# Varying a Minibinder at the Surface of DinB

The binder covered a mixed surface of helices, loops and short strands on the damage-inducible protein DinB from Solitalea. This surface offered an arginine and histidines for polar interactions, alongside a patch of aromatic and aliphatic side chains.

Target sequence: MDILHHQYDLVKDSRQVVLHYCSAMTDEHFNVPVNNFGRGSIKTTLLHVCNTYLYWLSQFALNKEETFYQPDDINSVVDLTACFLKADEVVVEFLNAFKDPEEIITGYVSLYETNYDFGVLKLFTHVITHEFHHKGQVMSMGRILGYTPPDADILRF

Starting 76-residue minibinder: QSLFSELGDEDKQIYIDFLDYLVDHWAEVNSEEVQLELLDEFAEEYGLSDEQVDIFREFIADPDFEDALQEFENMQ

Predicted starting complex, target first:
Amino acid sequence: MDILHHQYDLVKDSRQVVLHYCSAMTDEHFNVPVNNFGRGSIKTTLLHVCNTYLYWLSQFALNKEETFYQPDDINSVVDLTACFLKADEVVVEFLNAFKDPEEIITGYVSLYETNYDFGVLKLFTHVITHEFHHKGQVMSMGRILGYTPPDADILRF
Amino acid sequence: QSLFSELGDEDKQIYIDFLDYLVDHWAEVNSEEVQLELLDEFAEEYGLSDEQVDIFREFIADPDFEDALQEFENMQ
């Protein structure tokens, strides 16, 4: 297994802490907007993370027609876990399709009607660090709602 | 042809700023009515001309807008 697969395993390990943390919340707190952090709520912020993996790695890089998850598809953390399992499959497919991290991928962005060129390593680094950016927002929303956040860093003691 | 490509360069940046404004309220953006309300708030805060507001109202009414907004949200 190459280094990028191992790095993603570390990302998934941290995500399990976040999902467990969210699983203890009431349905109200999972759904409520909090100070417009991230995508407004814990649910919409985590769903956004999942759709970003699908967008950049599947639709953009693998040139697939993707169907993205909507807030109404998500009733609980269990549903989010299923969304992230799909994202995990996409990451594995991406890393298996693009073995050279220095390779440049040309993908189409419909919004701008143009192609963009991004490196394999840059795309992978983007989506995993983007997840950690939003993880920080989710932990902040949870604290505001009265749930003491756990340590969700890669290095945990 | 995308809605974005119909705009001059200055209005392209303002349009992107408007999409970002909608994404900042993503948990609440669930209808054309809410999108129009947010456009009015954005226009007042950012000083949009009446012509710019009319263009963006037409964009919100266009059937392609929801896909463009979703793609922008996925990209961010």
């Amino acid at each position: 297994m190459d280094i990028l697969h191992h790095q993603y395993d570390l990302v998934k390990d941290s995500r399990q802490v976040v999902l467990h943390y969210c699983s203890a919340m009431t349905d109200e707190h999972f759904n409520v907007p909090v100070n417009n952090f991230g995508r407004g709520s814990i649910k919409t912020t985590l769903l956004h993370v999942c759709n970003t993996y699908l967008y950049w790695l599947s639709q953009f890089a693998l040139n697939k027609e993707e169907t993205f998850y909507q807030p109404d598809d998500i009733n609980s953390v269990v549903d989010l876990t299923a969304c992230f399992l799909k994202a995990d499959e996409v990451v594995v497919e991406f890393l298996n399709a693009f073995k050279d991290p220095e390779e440049i991928i040309t993908g189409y962005v419909s919004l701008y009607e143009t192609n963009y060129d991004f490196g394999v390593l840059k795309l992978f680094t983007h989506v995993i660090t983007h997840e950690f950016h939003h993880k920080g927002q989710v932990m902040s929303m949870g604290r505001i709602l009265g749930y003491t956040p756990p340590d969700a860093d890669i290095l945990r003691f | 042809q995308s809605l974005f490509s119909e705009l001059g360069d200055e209005d392209k940046q303002i349009y992107i700023d408007f999409l970002d404004y909608l994404v900042d309220h993503w948990a609440e953006v669930n209808s054309e009515e809410v999108q129009l309300e947010l456009l009015d708030e954005f226009a007042e805060e950012y000083g949009l001309s009446d012509e710019q507001v009319d263009i963006f109202r037409e964009f919100i009414a266009d059937p392609d807008f929801e896909d463009a907004l979703q793609e922008f949200e996925n990209m961010q």

The structures and binding effects described here were computed, so they are plausible estimates rather than measurements. Each trial altered the current lead, the best design up to that point, and was compared with it.

## Trial 1: Phe72Leu and Glu73Val

In the binder's fourth helix, Phe72 rested against target Leu111, while Glu73 formed a salt bridge with target Arg39 and hydrogen bonds with target His48. With both replaced, predicted binding was looser than the current lead's. Leu72 kept its contact, but Val73 only grazed the two target residues. Removing the carboxylate was a plausible cause, although the changes were not tested separately.

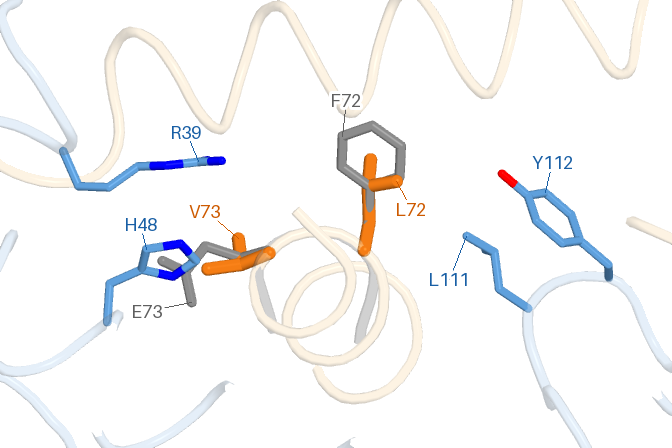
Phe72Leu and Glu73Val near target Arg39, His48, Leu111 and Tyr112, with old side chains gray, new ones orange and target residues blue. The close-ups each come from a single predicted structure, whose polar contacts are dashed; the description keeps to bonds found in a majority of the models.

## Trial 2: Glu71Lys

Binder Glu71, also in helix 4, hydrogen-bonded to target Tyr55 and to the backbone of target Ser110 and Leu111. Substituting lysine would probably compromise binding. Lys71 made no lasting contact with the target. A carboxylate accepts hydrogen bonds from hydroxyls and backbone amides, whereas lysine's amino group donates them, which likely made it a poor match here.

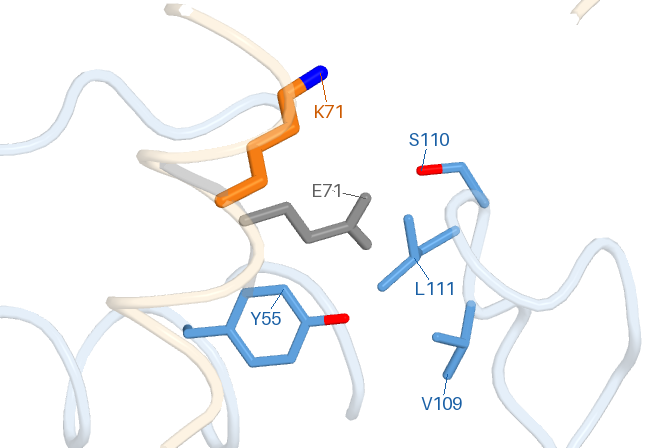
Glu71Lys beside target Tyr55, Val109, Ser110 and Leu111.

## Trial 3: Leu19Trp

Leu19, in the binder's first helix, only brushed target Leu111. In the modelled complex, the tryptophan variant bound less favorably than the current lead. Trp19 found no steady partner, and binder Ala27 and Glu73 lost backbone hydrogen bonds to target Arg39. The large ring may have disturbed the binder's own packing.

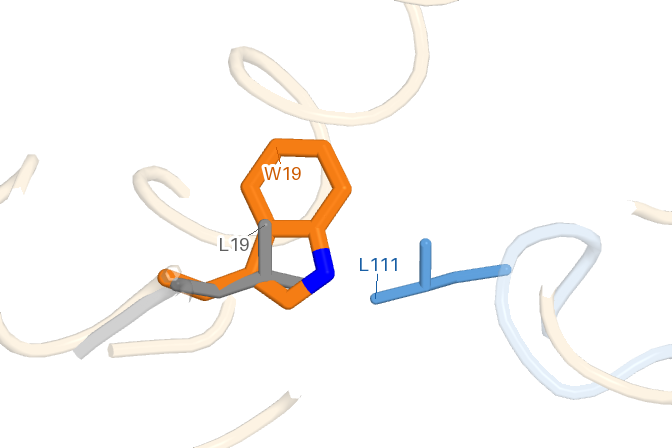
Leu19Trp near target Leu111.

## Trial 4: Leu19Phe and Gln76Asn

Binder Leu19 became phenylalanine, and the C-terminal Gln76, whose backbone hydrogen-bonded to target His130, became asparagine. This variant was predicted to perform much like the current lead, which was retained. Phe19 remained marginal to the interface, and Asn76 added a backbone bond to target His48. Either both changes were tolerated or their effects cancelled.

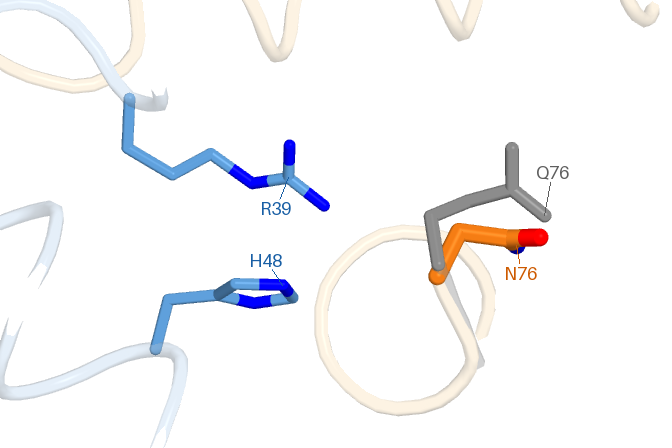
Gln76Asn near target Arg39 and His48.

## Trial 5: Gln76Thr

Binder Gln76, with its backbone bond to target His130, was next changed alone. With threonine there, the binder was expected to hold the target more avidly, and it became the current lead. Thr76 kept that bond and added one to target Arg39, which also gained a backbone bond from binder Trp26. The short side chain probably placed its hydroxyl well for the arginine.

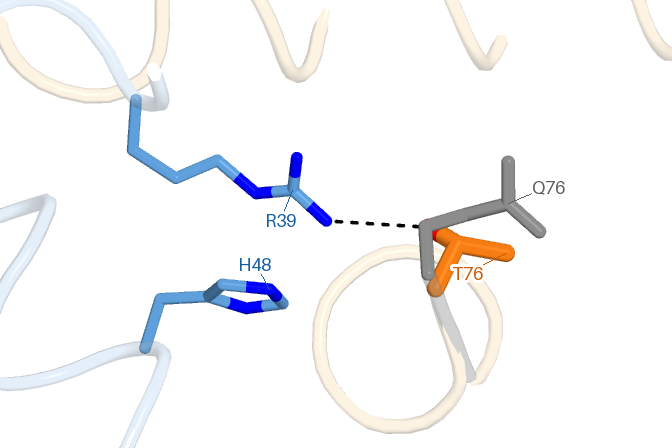
Gln76Thr near target Arg39 and His48.

## Trial 6: Leu19Tyr and Glu28Phe

Both changes lay in binder helix 1, where Leu19 skimmed target Leu111 and Glu28 lay against target Pro33. The variant was likely a looser binder than the current lead. Tyr19 settled against the leucine, but Phe28 left the proline and scarcely reached target Asn36. Binder Trp26 also lost contacts with target Arg39 and Thr44. Either new ring might have shifted the helix.

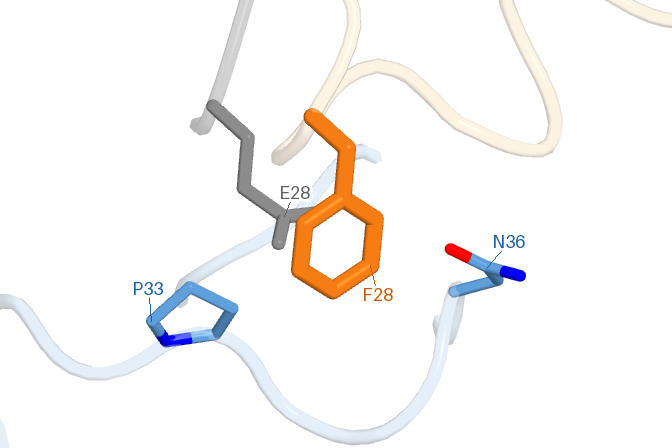
Glu28Phe near target Pro33 and Asn36.

## Trial 7: Gln70Leu and Glu73Gln

Binder Gln70, in helix 4, hydrogen-bonded to the target's own Gln70, and binder Glu73 engaged target Arg39 and His48. Making both changes would probably impair binding. Leu70 could not form the side-chain bond, and Gln73 kept only a backbone bond to the histidine. Glutamine resembles glutamate but lacks its charge, so the result again suggested a role for the salt bridge, without isolating it.

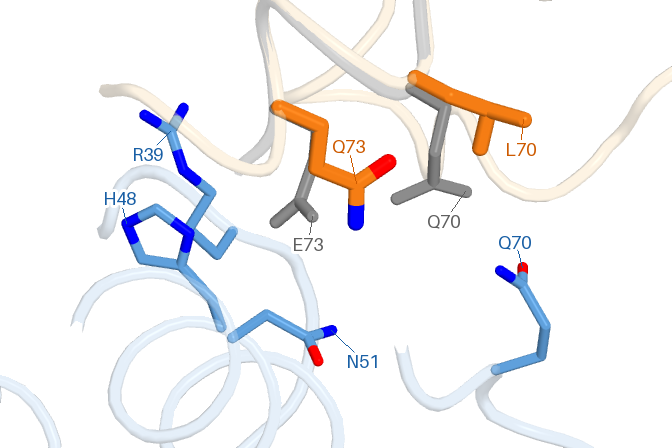
Gln70Leu and Glu73Gln among target Arg39, His48, Asn51 and Gln70.

## Trial 8: Val23Ser

Val23, in binder helix 1, leaned against target Arg39. In the model, the serine variant bound about as favorably as the current lead and was not adopted. Ser23 preserved the contact, suggesting that a hydrophobic side chain was unnecessary. Binder Trp26 and Ala27 lost their backbone bonds to the arginine with no evident net penalty.

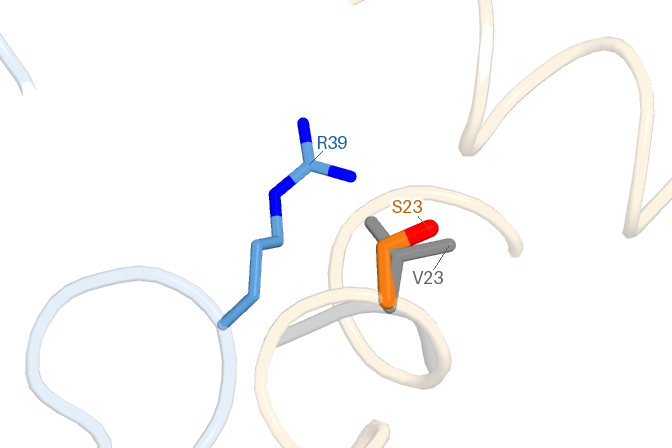
Val23Ser beside target Arg39.

## Trial 9: Glu28Asp

Binder Glu28, which touched target Pro33, was shortened by one methylene group. The variant's predicted performance matched that of the current lead, which stayed in place. Asp28 had no persistent target contact, so the proline contact probably contributed little.

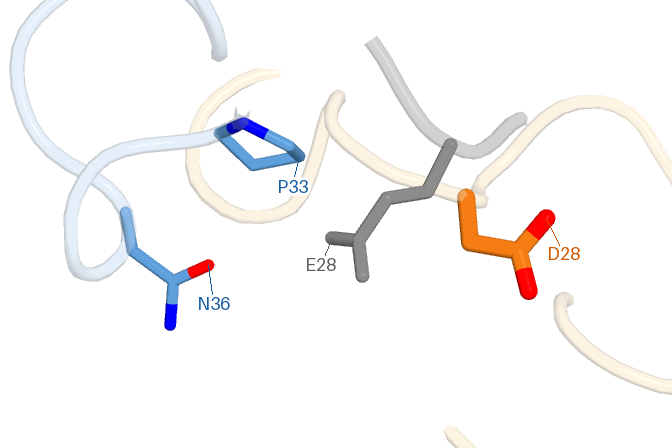
Glu28Asp near target Pro33 and Asn36.

## Trial 10: Leu19Val

Binder Leu19, in glancing contact with target Leu111, was replaced by the smaller valine. This binder was expected to hold the target far less avidly than the current lead. Val19 made no steady target contact, binder Ser2 lost contacts with target Glu113, and binder Ile16 left target Tyr112. Leucine may have supported this region from within the binder, a role that the β-branched valine, less suited to helices, could have filled poorly.

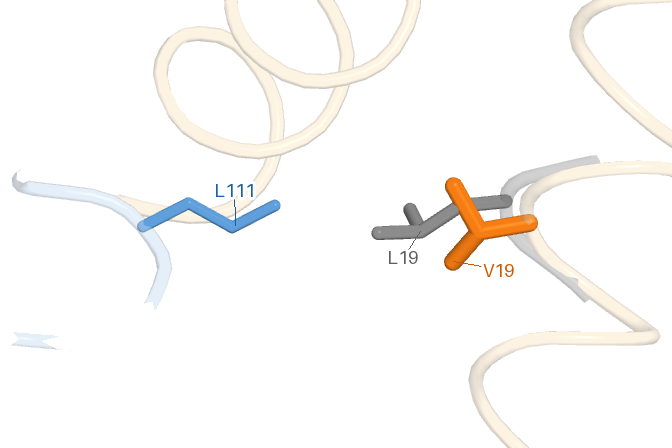
Leu19Val near target Leu111.

## Trial 11: Phe4Tyr

Phe4, in the binder's N-terminal loop, lay against target Tyr112. With tyrosine substituted, binding was likely on par with the current lead, and the change was set aside. Tyr4 kept the aromatic contact, its hydroxyl apparently neither helping nor interfering.

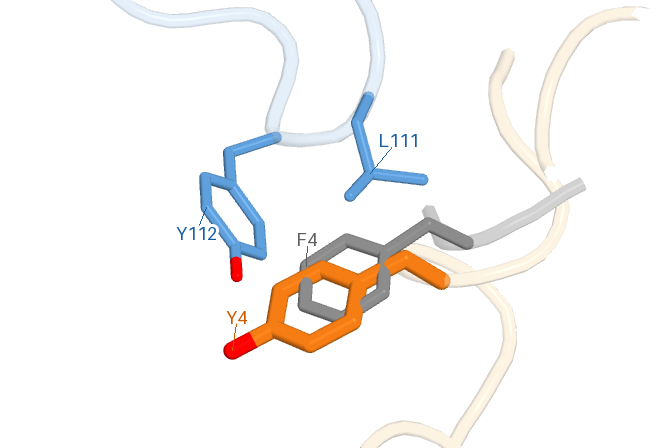
Phe4Tyr beside target Leu111 and Tyr112.

## Trial 12: Gln1Met

The binder's first residue, Gln1, made only slight contact with target Glu113. Methionine there would probably leave binding much as it was, so the current lead stood. Met1 hydrogen-bonded to the glutamate through its backbone, but such a bond may be worth little at a mobile chain end.

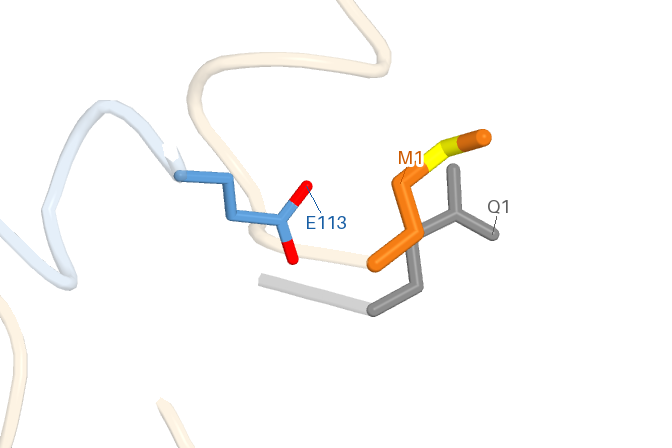
Gln1Met near target Glu113.

## Trial 13: Gln1Arg

Binder Gln1, at the fringe of target Glu113, was next replaced by arginine. The modelled variant bound about as favorably as the current lead and was not kept. Despite their opposite charges, Arg1 hardly met the glutamate and formed no salt bridge, perhaps because the terminus was too flexible.

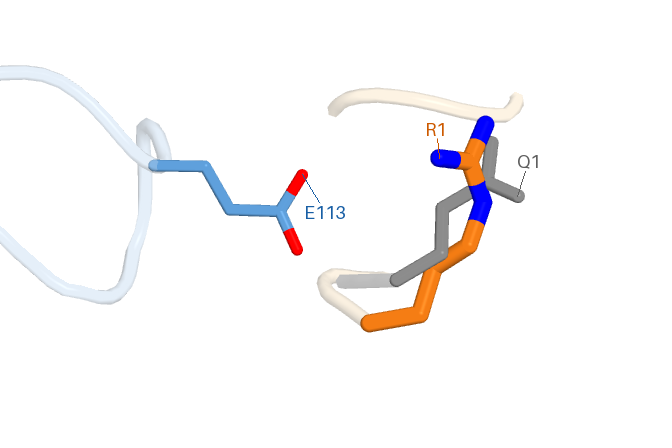
Gln1Arg near target Glu113.

## Trial 14: Ala68Glu and Asn74Tyr

In binder helix 4, Ala68 just reached target Leu111, while Asn74 contacted target Tyr55 and Phe68 and made a backbone bond to target Thr52. The double variant was predicted to outperform the current lead and replaced it.

Glu68 now lay against the leucine. Tyr74 kept the earlier contacts, added one with target Asn51 and hydrogen-bonded to target Gln70. A phenolic ring plausibly suited these aromatic and polar neighbors, but the gain could be credited only to the pair.

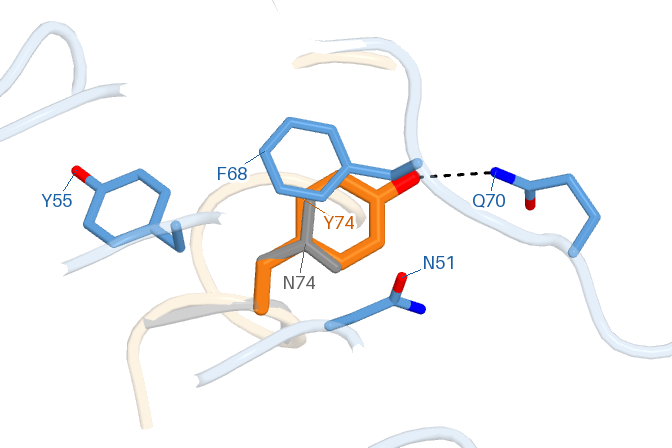
Asn74Tyr among target Asn51, Tyr55, Phe68 and Gln70.

## Trial 15: Trp26Phe and Met75Ile

Trp26, in binder helix 1, contacted target Arg39 and Thr44. Met75, in helix 4, nestled among target Tyr55, Trp56, Val109, Leu111 and Tyr112. With both changed, the binder was expected to bind less avidly than the current lead. Phe26 merely grazed target Gly40, and Ile75 no longer reached Val109 or Tyr112. Both replacements had less reach, and either could have caused the decline.

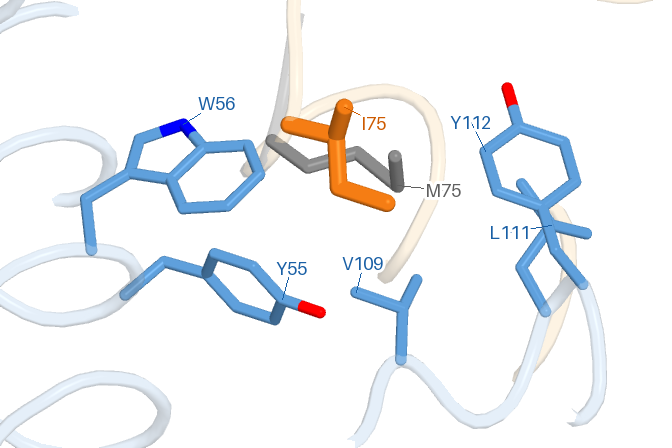
Met75Ile among target Tyr55, Trp56, Val109, Leu111 and Tyr112.

## Trial 16: Gln1Asn and Ile16Tyr

In the current lead, Gln1 rested against target Glu113, and Ile16 of helix 1 against target Tyr112. The doubly changed binder was likely looser. Tyr16 kept its contact, but Asn1 had none, and binder Ser2 lost hydrogen bonds to target Leu111 and Glu113. The bulkier ring might have displaced the N-terminal loop, though the shorter asparagine could also have contributed.

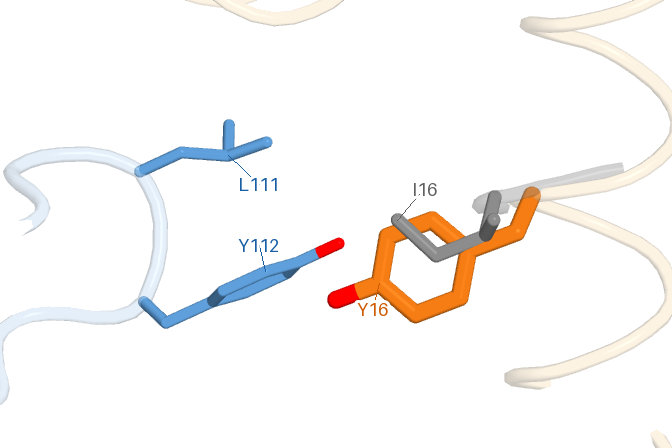
Ile16Tyr beside target Leu111 and Tyr112.

## Trial 17: Tyr74Asn and Thr76Gln

Binder Tyr74 touched target Asn51, Tyr55, Phe68 and Gln70, and binder Thr76 hydrogen-bonded to target Arg39. Restoring both starting residues while keeping Glu68 would probably weaken binding relative to the current lead. The contacts with Asn51 and Gln70 disappeared, as did the bond to the arginine. Glu68 alone was apparently insufficient to sustain the predicted gains.

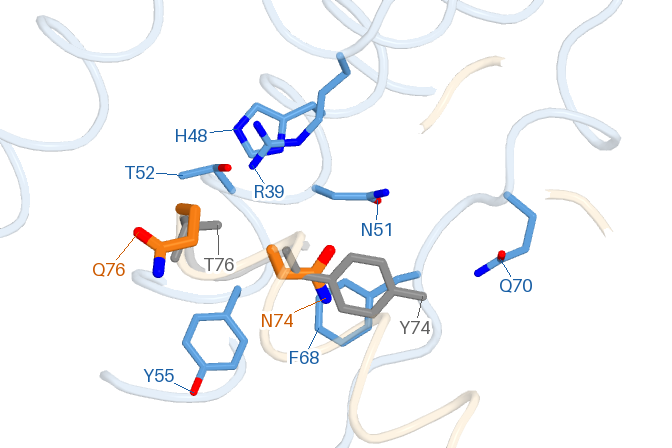
Tyr74Asn and Thr76Gln among target Arg39, His48, Asn51, Thr52, Tyr55, Phe68 and Gln70.

## Trial 18: Tyr74Asn and Thr76Glu

Binder Tyr74 again became asparagine, while Thr76, bonded to target Arg39 and His130, became glutamate. In the modelled complex, this variant bound less favorably than the current lead. Asn74 again lacked tyrosine's extra contacts, and Glu76 lost both bonds without forming a salt bridge. A nearby arginine did not guarantee an acid a partner, although the two changes' shares remained unresolved.

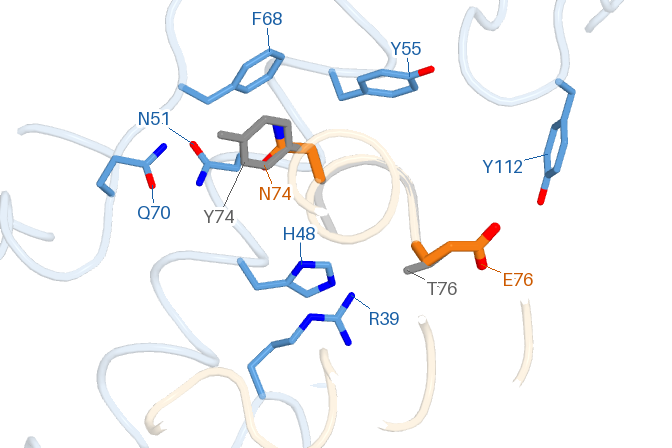
Tyr74Asn and Thr76Glu among target Arg39, His48, Asn51, Tyr55, Phe68, Gln70 and Tyr112.

## What the target wants from a binder

The best design came from trial 14 and carried Ala68Glu, Asn74Tyr and Gln76Thr. It was predicted to bind far better than the starting design, with a confidently modelled interface.

Final sequence: QSLFSELGDEDKQIYIDFLDYLVDHWAEVNSEEVQLELLDEFAEEYGLSDEQVDIFREFIADPDFEDELQEFEYMT

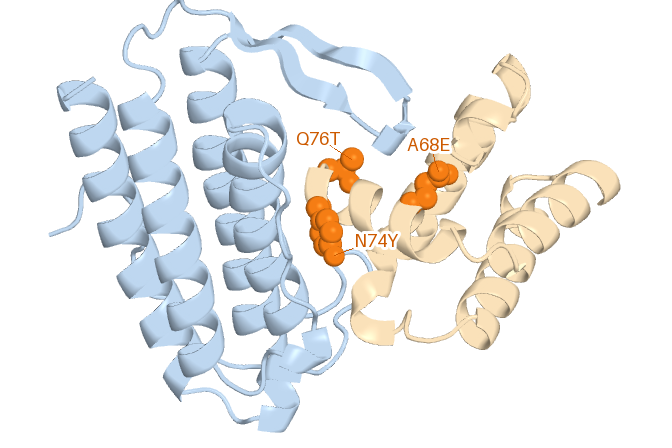
The final complex, with the target pale blue, the binder pale orange and side chains that differ from the start as orange spheres.

The predictions favored an interface carried by the binder's fourth helix and C-terminus. Single changes supported glutamate at binder position 71, facing target Tyr55 and the Ser110–Leu111 backbone, and threonine at position 76, facing target Arg39. Paired changes suggested glutamate at 73 for target Arg39 and His48, tyrosine at 74 together with glutamate at 68, and a long, flexible methionine at 75 for the hydrophobic patch around target Trp56.

In the binder's first helix, the predictions favored keeping leucine at position 19 despite its scant target contact and, less certainly, isoleucine at 16 and tryptophan at 26. Binder positions 1, 4, 23 and 28 tolerated the single changes tried. The predictions argued against lysine at 71, against tryptophan or especially valine at 19, and probably against removing the charge at 73.